# Side-chain swaps in an antibody Fv against a Nocardia ESAT-6-like protein

The target was an ESAT-6-like protein from Nocardia.

Target sequence: MSTPEPAVSADLEQVKALGVTALGIANQCRDGLTALEADVREVLEGWTGNNSDAFSAGWDEFHQGAVEVWDALVELASKLGVTADTLRTTDQTSATGTSLNMT

Starting Fv, numbered sequentially along each chain: VH: QVQLVQSGAEVKKPGASVKVSCKASGYLFDVFYMHWVRQAPGQGLEWMGRIDAYSGSTKYAPRLQDRVTMTRDTSTSTVYMELSSLRSEDTAVYYCARILTAGGLFYYGKIYWGQGTTVTVSS VL: DVVMTQSPLSLPVTLGQPASISCKSSQSLQFLPSYNLLNWFQQRPGQSPRRLIYKGSKRDSGVPDRFSGSGSGTDFTLKISRVEAEDVGVYYCMQSYTLPLTFGQGTRLEIK

In silico complex, binder last:
């Protein structure tokens, strides 16, 4: 079949572009969380007391939430039809071309 | 479903190189790290390194960094591990494993392993 | 490199009895007061490794609750409350605090 139905055809390019955007955000989030984890580790080294305990609890809660957001972004990209083929055509020459309109 | 399928067993002579492939399917290849871990006969596990499938960035175990090279091909969702200047002590089963981060907290997700590739180095 | 030392290296256990495996690291693995970057893996005969425990004490999905991890800093323990036949295999601790990732030598669990 050479032509999809108009509604599907009109949305497909935009849906894939959204998926590529979601994947780009997911990768930047992963990299940012990795860097933030290192900073948190450094901050907590040698810091003790009630304020350190409160920070640690808050970080654990934040990190759990961040992992859930990561999982959702990856799932969204997958459901929006992002594949290795999609990534080959959009990402290898413009890795920063995906807009990160994070929150 | 997530699968990691590795290339078949290899028999090599000392001084040669081996390149093991790990083909991923069932997930978005580019958002994960791929790690390589080997296990000599009757021995424990040794981490060899990891590659970020997104960027191609690598980190290698210091013991191996002069001899190991990891690459990926996003068009085939495949990671490669090449070990050069082989010695008899490189005889091992080589595993790839999908992990979200290089270490630390971000790997709460499931870890998937390839089936292993036996590399035998004999003179 | 962080050195991980397991004991015992061989652990024969009667079915239905508890088992305990110790792992010591050459440096603290504590990330937060509540958890440590220490993992436990199981490798059944002829199979790839499988993660059981992460963060020192958290069970991975699908891992039976008879497996538990405890300890902090440099001393860690994996416990199996009631050993079953399917638990035969080699158990490894692994630190994920810093690269290179390093494993303990392994503990072979056998049924007497």
């Amino acid at each position: 079949m050479s032509t999809p139905e108009p509604a599907v055809s009109a949305d497909l390019e935009q849906v894939k572009a959204l998926g590529v955007t979601a994947l780009g955000i997911a990768n930047q989030c992963r990299d940012g969380l990795t860097a933030l984890e290192a900073d948190v580790r450094e901050v907590l080294e040698g810091w003790t007391g009630n304020n350190s305990d409160a920070f640690s609890a808050g970080w654990d809660e934040f990190h759990q939430g961040a992992v859930e957001v990561w999982d959702a972004l990856v799932e969204l990209a997958s459901k929006l039809g992002v594949t290795a083929d999609t990534l080959r055509t959009t990402d290898q020459t413009s890795a920063t071309g995906t807009s990160l309109n994070m929150t | 479903q997530v699968q990691l399928v590795q290339s078949g067993a290899e028999v090599k002579k000392p001084g040669a190189s081996v390149k093991v492939s790990c083909k991923a399917s069932g997930y978005l290849f580019d958002v994960f790290y791929m790690h390589w871990v080997r296990q000599a006969p009757g021995q424990g596990l040794e981490w060899m390194g990891r590659i970020d499938a997104y960027s191609g960035s690598t980190k290698y175990a210091p013991r191996l960094q002069d001899r190991v090279t990891m690459t990926r091909d996003t068009s085939t969702s495949t990671v490669y591990m090449e070990l050069s200047s082989l010695r008899s002590e490189d005889t091992a089963v080589y595993y790839c494993a999908r992990i979200l981060t290089a270490g630390g907290l971000f790997y709460y997700g499931k870890i998937y392993w390839g089936q292993g590739t036996t590399v035998t180095v004999s003179s | 490199d962080v050195v991980m030392t397991q004991s015992p290296l061989s652990l024969p256990v009667t079915l239905g009895q508890p088992a305990s495996i110790s792992c010591k690291s050459s440096q603290s693995l504590q990330f937060l007061p509540s958890y440590n970057l220490l993992n436990w893996f199981q490798q059944r005969p002829g199979q790839s490794p499988r993660r059981l425990i992460y963060k020192g004490s958290k069970r991975d999905s699908g891992v039976p609750d008879r497996f538990s991890g405890s300890g902090s800093g440099t001393d860690f323990t994996l416990k199996i409350s009631r050993v079953e036949a399917e638990d035969v295999g080699v158990y490894y601790c692994m630190q994920s605090y810093t690269l290179p990732l390093t494993f303990g030598q392994g503990t072979r669990l056998e049924i007497k």

All structures and binding outcomes described here were computed predictions, not measurements.

## VH F106V

The first round put valine in place of VH Phe106, a CDR-H3 residue that grazed target Glu37 and His63. With F106V in place, the binder was predicted to underperform the starting design, which remained the working design. The variant could not be placed reliably, but a short, branched side chain may have filled this space poorly.

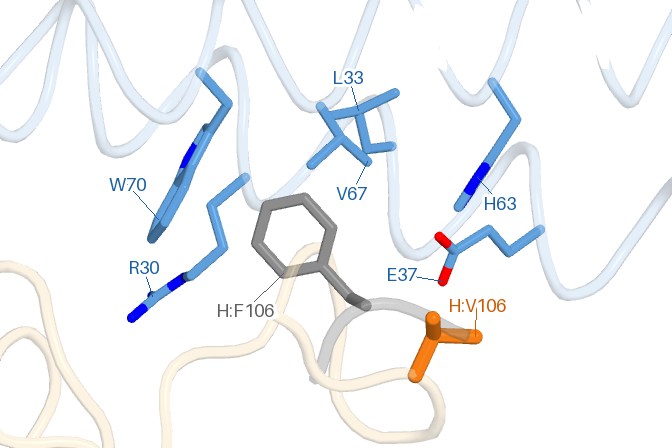
VH F106V, with the old side chain gray, the new one orange, and target residues including Leu33, Glu37 and His63 blue. Dashes in these pictures mark polar contacts in a single prediction; some don't hold up in repeat predictions, and the text doesn't count them.

## VH F106M and Y108T, VL F31M and Y97W

Here VH Phe106 changed along with VH Tyr108, which lay against target Val67; VL Phe31, against target Val40, Arg41 and Trp59; and VL Tyr97, against target Arg41. The variant was expected to bind about as well as the working design and was not kept.

VH Met106 reached target Arg30 and Trp70, while VH Thr108 only skimmed target Val67 and Asp71. VL Met31 met target Arg41, Leu44 and Trp59, and VL Trp97 preserved the packing and backbone hydrogen bond with target Arg41. Gains and losses may have cancelled.

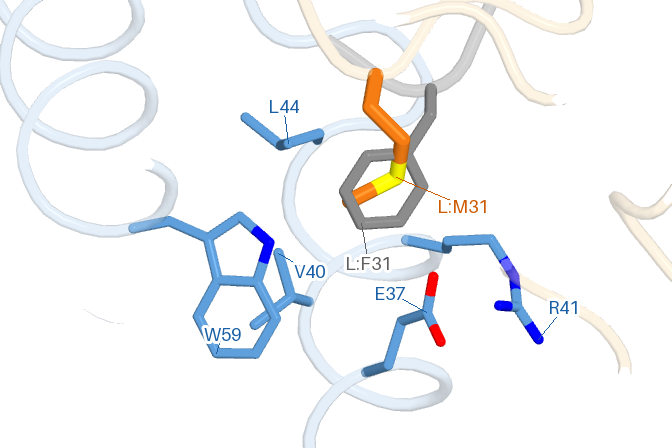
VL F31M beside target Val40, Arg41, Leu44 and Trp59.

## VH L28W

VH Leu28, in CDR-H1, rested on Val82 in a target loop. When L28W was introduced, predicted binding declined. No dependable pose emerged, although the rigid indole was plausibly too bulky for the site.

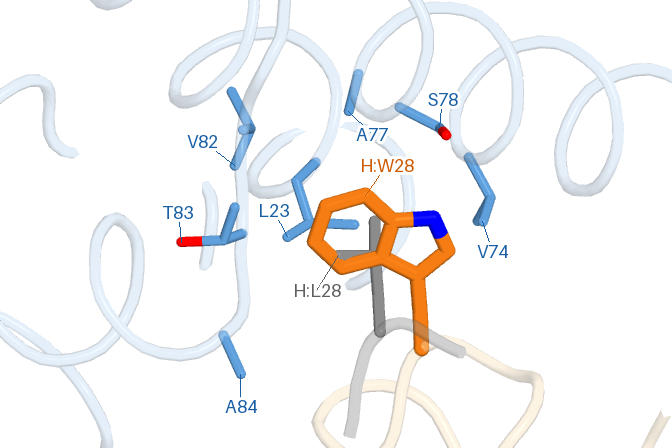
VH L28W near target Val74, Val82 and Thr83.

## VH G103R

Arginine replaced VH Gly103, which lightly touched target Glu37 from CDR-H3. According to the prediction, the variant bound worse than the working design. Its placement was uncertain. Any attraction to the glutamate may have been outweighed by added bulk or the loss of glycine's backbone freedom.

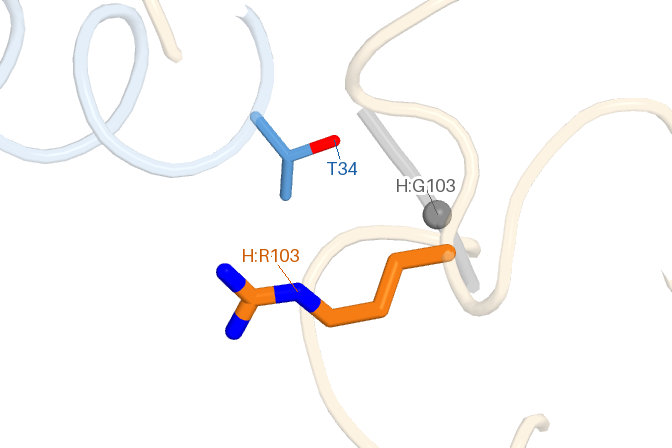
VH G103R with target Thr34.

## VH F106Y

This swap added a hydroxyl to VH Phe106, at the fringe of target Glu37 and His63. The change seemed to hurt predicted binding, and no clear pose was found. Together with the valine result, this suggested a preference for a fairly long, nonpolar side chain.

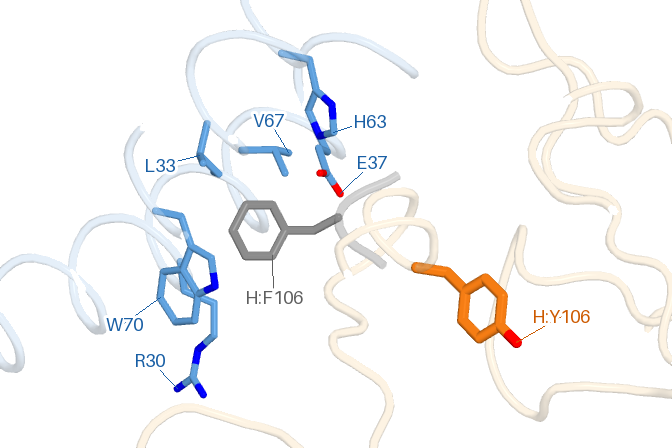
VH F106Y laid onto the earlier design's pose, near target Leu33, Glu37 and His63.

## VH L105G and K110I, VL P33K and Y35E

VH Leu105 brushed target Glu37 and His63, while VH Lys110 had no lasting contact. In CDR-L1, VL Pro33 grazed target Asp53 and Ser56, and VL Tyr35 grazed target Asp60. With all four swapped, the binder was predicted to fall short of the working design. Without a trustworthy pose, no single swap could be blamed, though VL Glu35 might have repelled target Asp60.

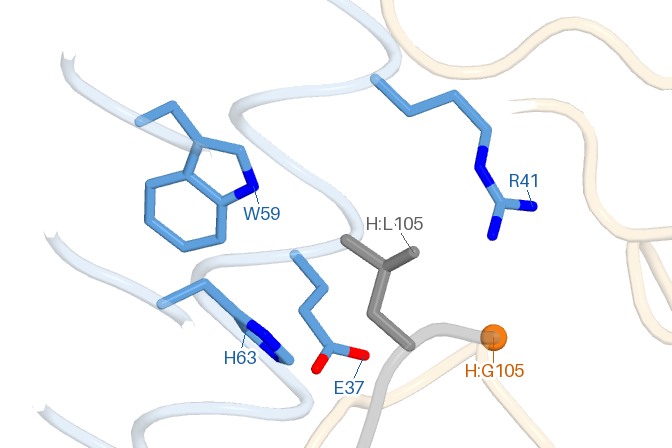
VH L105G laid onto the earlier design's pose, near target Glu37, Arg41, Trp59 and His63.

## VH L28M and Y54E, VL F31M and L37D

This round altered VH Leu28 on target Val82, VH Tyr54 on target Asn27, VL Phe31 on target Val40, Arg41 and Trp59, and VL Leu37, just within reach of target Arg41. The variant was expected to bind less tightly than the working design. Its pose was unresolved, but partly burying two new carboxylates could have been costly.

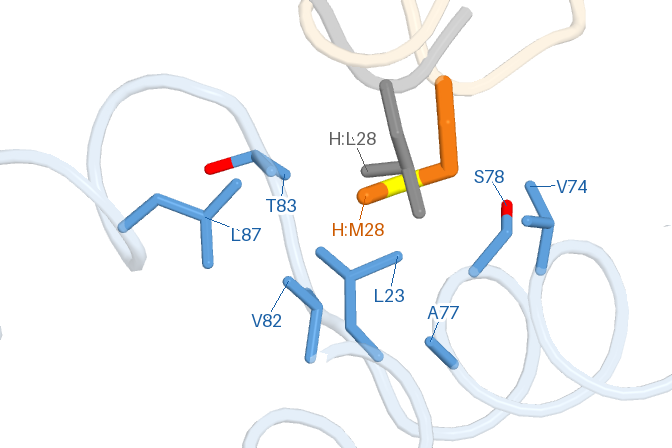
VH L28M near target Leu23, Val74 and Val82.

## VH Y54V

VH Tyr54, the CDR-H2 residue lying against target Asn27, was next changed alone. When Y54V was introduced, computed binding weakened. No reliable complex resulted; valine perhaps lacked the reach and flat surface of the ring.

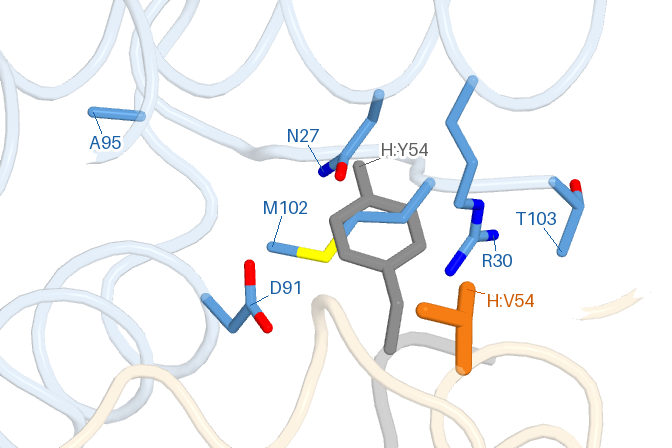
VH Y54V with target residues including Asn27 and Arg30.

## VH L105Q, VL L32W, P33E and Y97W

VL Leu32 sat against target Ser56, Trp59 and Asp60, and VL Tyr97 against target Arg41. VH Leu105 only skimmed target Glu37 and His63, as VL Pro33 did target Asp53 and Ser56. According to the prediction, swapping all four made binding far worse. The variant had no convincing pose. Crowding by VL Trp32 and repulsion between VL Glu33 and target Asp53 were possible causes, neither tested alone.

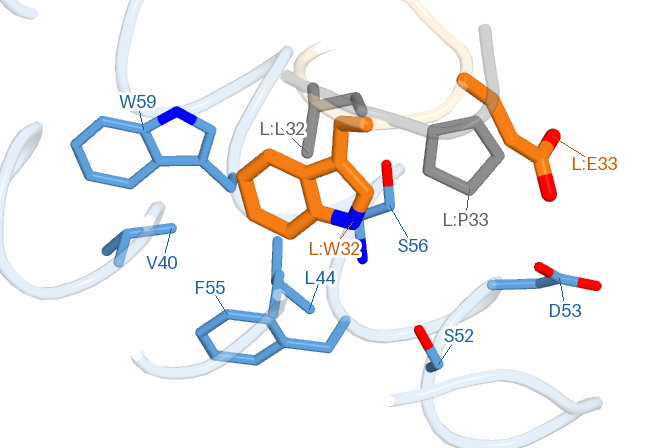
VL L32W and P33E near target Asp53, Ser56 and Trp59.

## VH V31S

Serine replaced VH Val31, a CDR-H1 residue that nestled against target Leu23, Trp70 and Val74 and made a backbone hydrogen bond to target Arg30. The change seemed to harm modelled binding. The pose was uncertain, but a hydroxyl probably suited this nonpolar patch poorly.

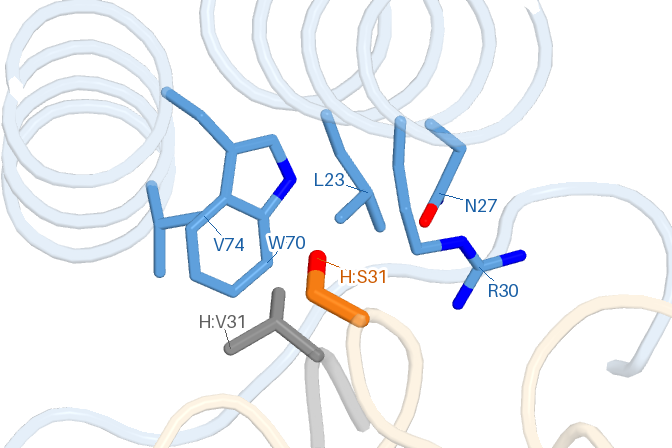
VH V31S among target Leu23, Arg30, Trp70 and Val74.

## VH V31A

The same VH valine, against target Leu23, Trp70 and Val74, was then changed to alanine. With V31A in place, the binder was predicted to outbind the working design by a wide margin, and the swap was carried forward.

VH Ala31 kept the backbone bond to target Arg30 and the contact with target Val74, while VH Tyr54 gained packing on target Leu23. A methyl group may have let the loops settle more closely without the cost of burying serine's hydroxyl.

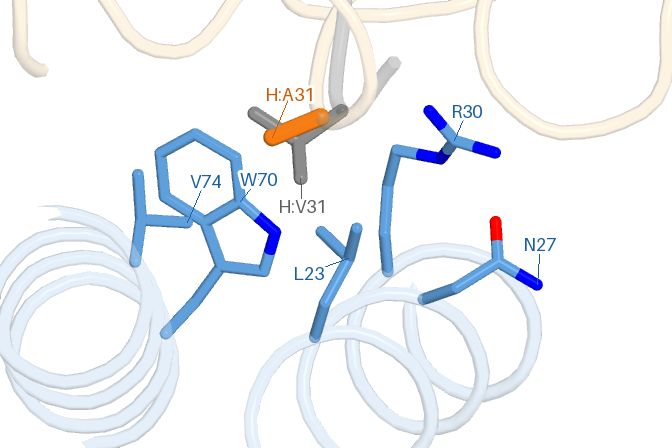
VH V31A among target Leu23, Arg30, Trp70 and Val74.

## VH D30L, VL L32T, P33K and Y97L

In the new working design, VH Asp30 grazed target Leu23, VL Leu32 lay on target Ser56 and Trp59, and VL Pro33 on target Ser56. VL Tyr97 still packed against target Arg41 and made a backbone hydrogen bond to it. The variant with all four swaps was expected to bind more tightly, and it became the working design.

VH Leu30 settled against target Leu23, Ala84 and Leu87, while VH Leu28 and Phe29 picked up target Thr83 and Ala84, respectively. VL Thr32 hydrogen-bonded to target Asp60, and VL Lys33 formed a salt bridge with target Asp53. VL Leu97 stayed on target Arg41 but lost the backbone bond. Better matching of both a hydrophobic and an acidic patch probably helped, though no swap could be credited alone.

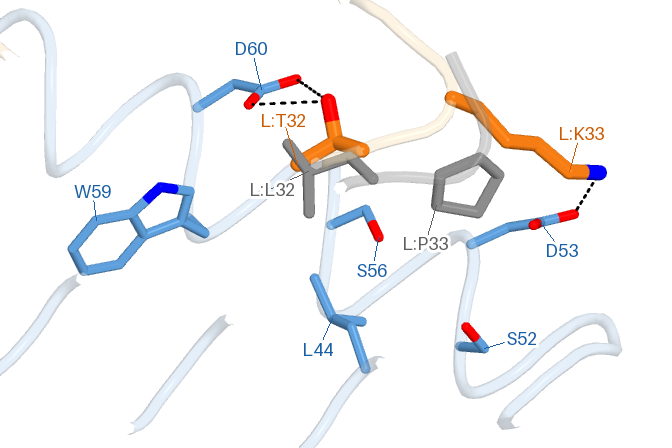
VL L32T and P33K near target Asp53, Ser56 and Asp60.

## VL Y35S

VL Tyr35 made only glancing contact with target Asp60. When Y35S was introduced, predicted binding held roughly steady, and the swap was not adopted. VL Ser35 had no persistent contact, and the bond from VL Thr32 to target Asp60 disappeared, suggesting that neither the ring nor that bond was essential.

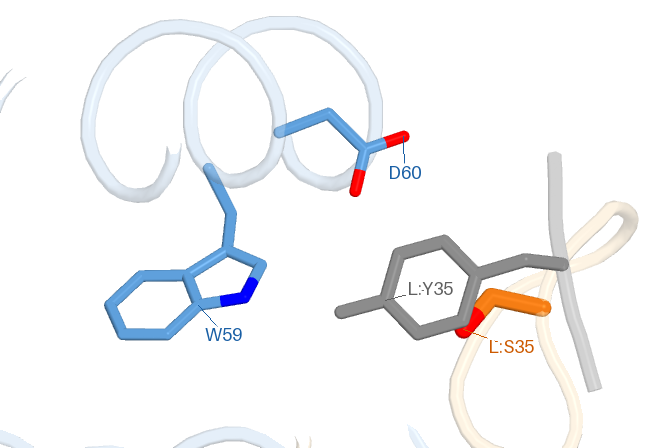
VL Y35S with target Trp59 and Asp60.

## VH F29S

Serine replaced VH Phe29, which leaned on target Ala84 from CDR-H1. According to the prediction, the variant bound far worse than the working design.

The serine made no steady contact and the pose shifted. VH Leu28 lost target Val82 and Thr83, and VH Ala31 lost target Val74, although VH Tyr108 gained target His63. The phenyl ring therefore probably also held its own loop in shape.

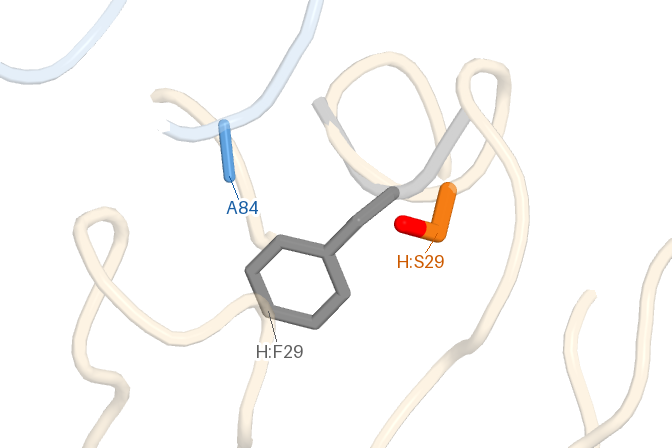
VH F29S with target Ala84.

## VH L28Y, L30G, D52N and Y54H

VH Leu28 covered target Val74, Val82 and Thr83, and VH Leu30 covered target Leu23, Ala84 and Leu87. VH Asp52 formed a salt bridge with target Arg30, while VH Tyr54 lay across target Leu23, Asn27 and Leu87. Changing all four seemed to hurt predicted binding severely. No credible pose remained, plausibly because hydrophobic packing and a charge pair were disturbed together.

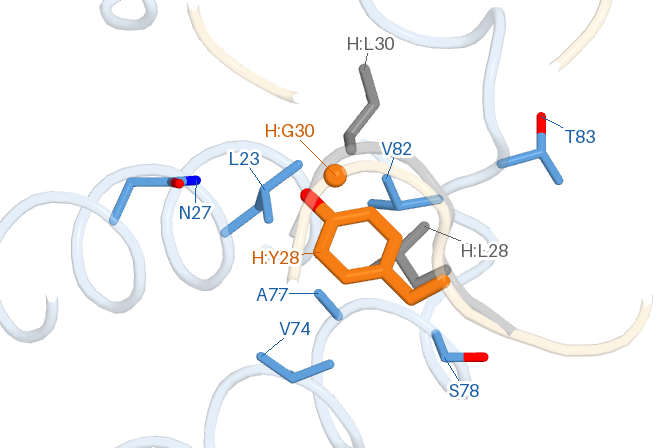
VH L28Y and L30G laid onto the earlier design's pose, near target Leu23, Val74 and Val82.

## VH L28Y

This round isolated the swap of VH Leu28, which contacted target Val74, Val82 and Thr83. With L28Y in place, the binder was predicted to underperform the working design.

The tyrosine packed against target Leu23, Val74 and Ser78 and hydrogen-bonded to the backbone of target Val82. VH Leu30 gained target Thr83, but both it and VH Phe29 lost target Ala84. The larger ring apparently made its contacts at its neighbours' expense, consistent with the tryptophan result.

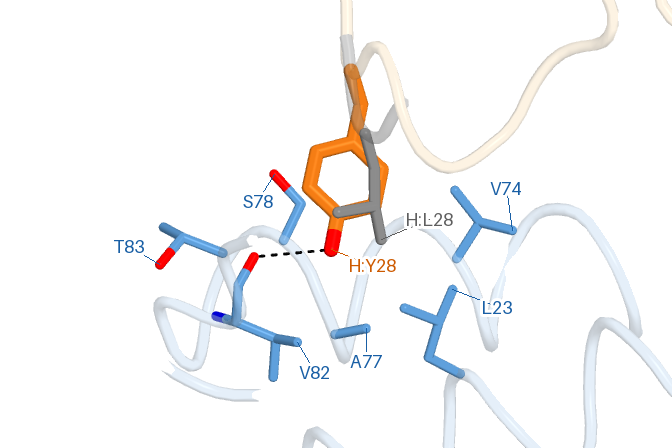
VH L28Y near target Leu23, Val74, Ser78 and Val82.

## VH D52W

Tryptophan replaced VH Asp52 in CDR-H2, which paired with target Arg30 but also lay near the like-charged target Asp31. The variant was expected to bind far less tightly than the working design.

The indole rested on target Asn27, and the salt bridge was gone. VH Leu28 also lost target Thr83, and VH Phe29 and Leu30 lost target Ala84. The bridge likely mattered more than the nearby repulsion, though added bulk could also have contributed.

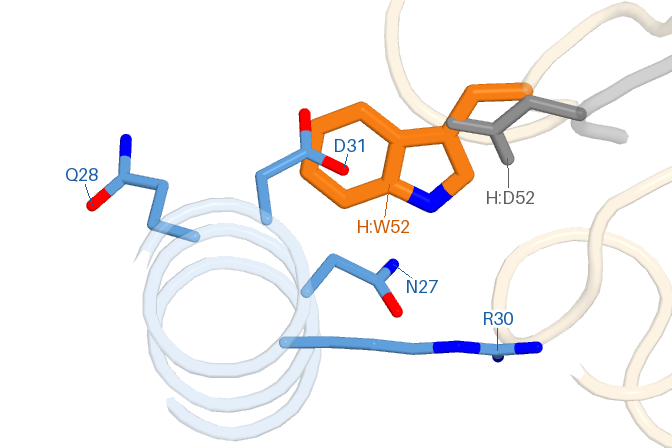
VH D52W near target Asn27, Arg30 and Asp31.

## VH L30N, Y33K, T101Y and F106H

VH Leu30 lay against target Leu23, Ala84 and Leu87, VH Tyr33 against target Arg30, and VH Phe106 now against target Leu33. VH Thr101 had no stable contact. When the four swaps were introduced, predicted binding declined.

VH Asn30 retained only target Leu87, and VH Lys33 brought a positive charge close to target Arg30. VH Tyr101 and His106 merely brushed the surface. VH Phe29 lost target Ala84, although VH Leu28 gained target Leu23. Repulsion and thinner packing were likely causes, but could not be separated.

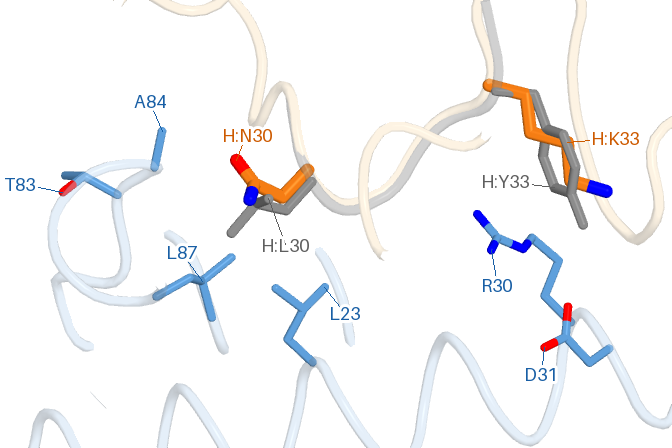
VH L30N and Y33K near target Leu23, Arg30, Ala84 and Leu87.

## VH D30L and V31A with VL L32T, P33K and Y97L

The best design overall carried these five swaps. It was predicted to bind far better than the starting Fv, with moderate confidence in its interface.

Final sequence: VH: QVQLVQSGAEVKKPGASVKVSCKASGYLFLAFYMHWVRQAPGQGLEWMGRIDAYSGSTKYAPRLQDRVTMTRDTSTSTVYMELSSLRSEDTAVYYCARILTAGGLFYYGKIYWGQGTTVTVSS VL: DVVMTQSPLSLPVTLGQPASISCKSSQSLQFTKSYNLLNWFQQRPGQSPRRLIYKGSKRDSGVPDRFSGSGSGTDFTLKISRVEAEDVGVYYCMQSLTLPLTFGQGTRLEIK

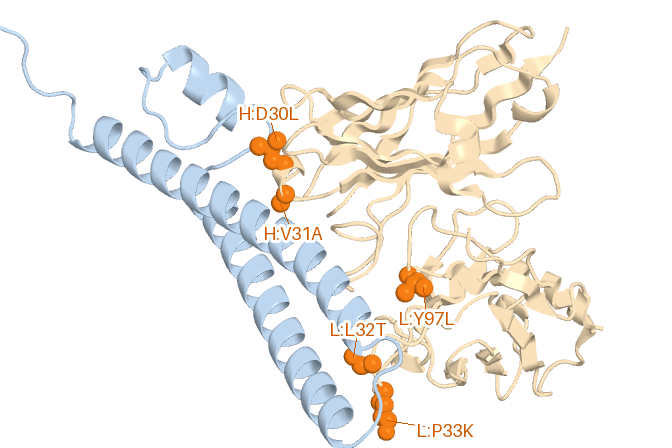
The whole final complex, with the target pale blue, the binder pale orange and side chains that differ from the start as orange spheres.

The predictions favored a nonpolar CDR-H1 against target Leu23, Val74 and the stretch from Val82 to Leu87: leucine at VH 28 and 30, phenylalanine at VH 29 and, most clearly, a small alanine at VH 31. Nearby, they favored VH Asp52 paired with target Arg30, and rings at VH 54 and 106 against target Asn27 and Leu33, respectively. VH Phe32 on target Trp70 and VH Tyr33 on target Arg30 completed this surface, though neither was tested alone.

On VL, the favored design placed Phe31 against target Val40, Arg41 and Trp59, and Leu97 against target Arg41. It met target Asp60 and Asp53 with a hydroxyl at VL 32 and a positive charge at VL 33, although the VL swaps were supported only as part of a group.

The predictions argued against large aromatics at VH 28 and 52, serine at VH 29 and 31, valine at VH 54, arginine at VH 103, and valine or tyrosine at VH 106. Less directly, they discouraged adding acidic residues to CDR-L1 or a positive charge beside target Arg30.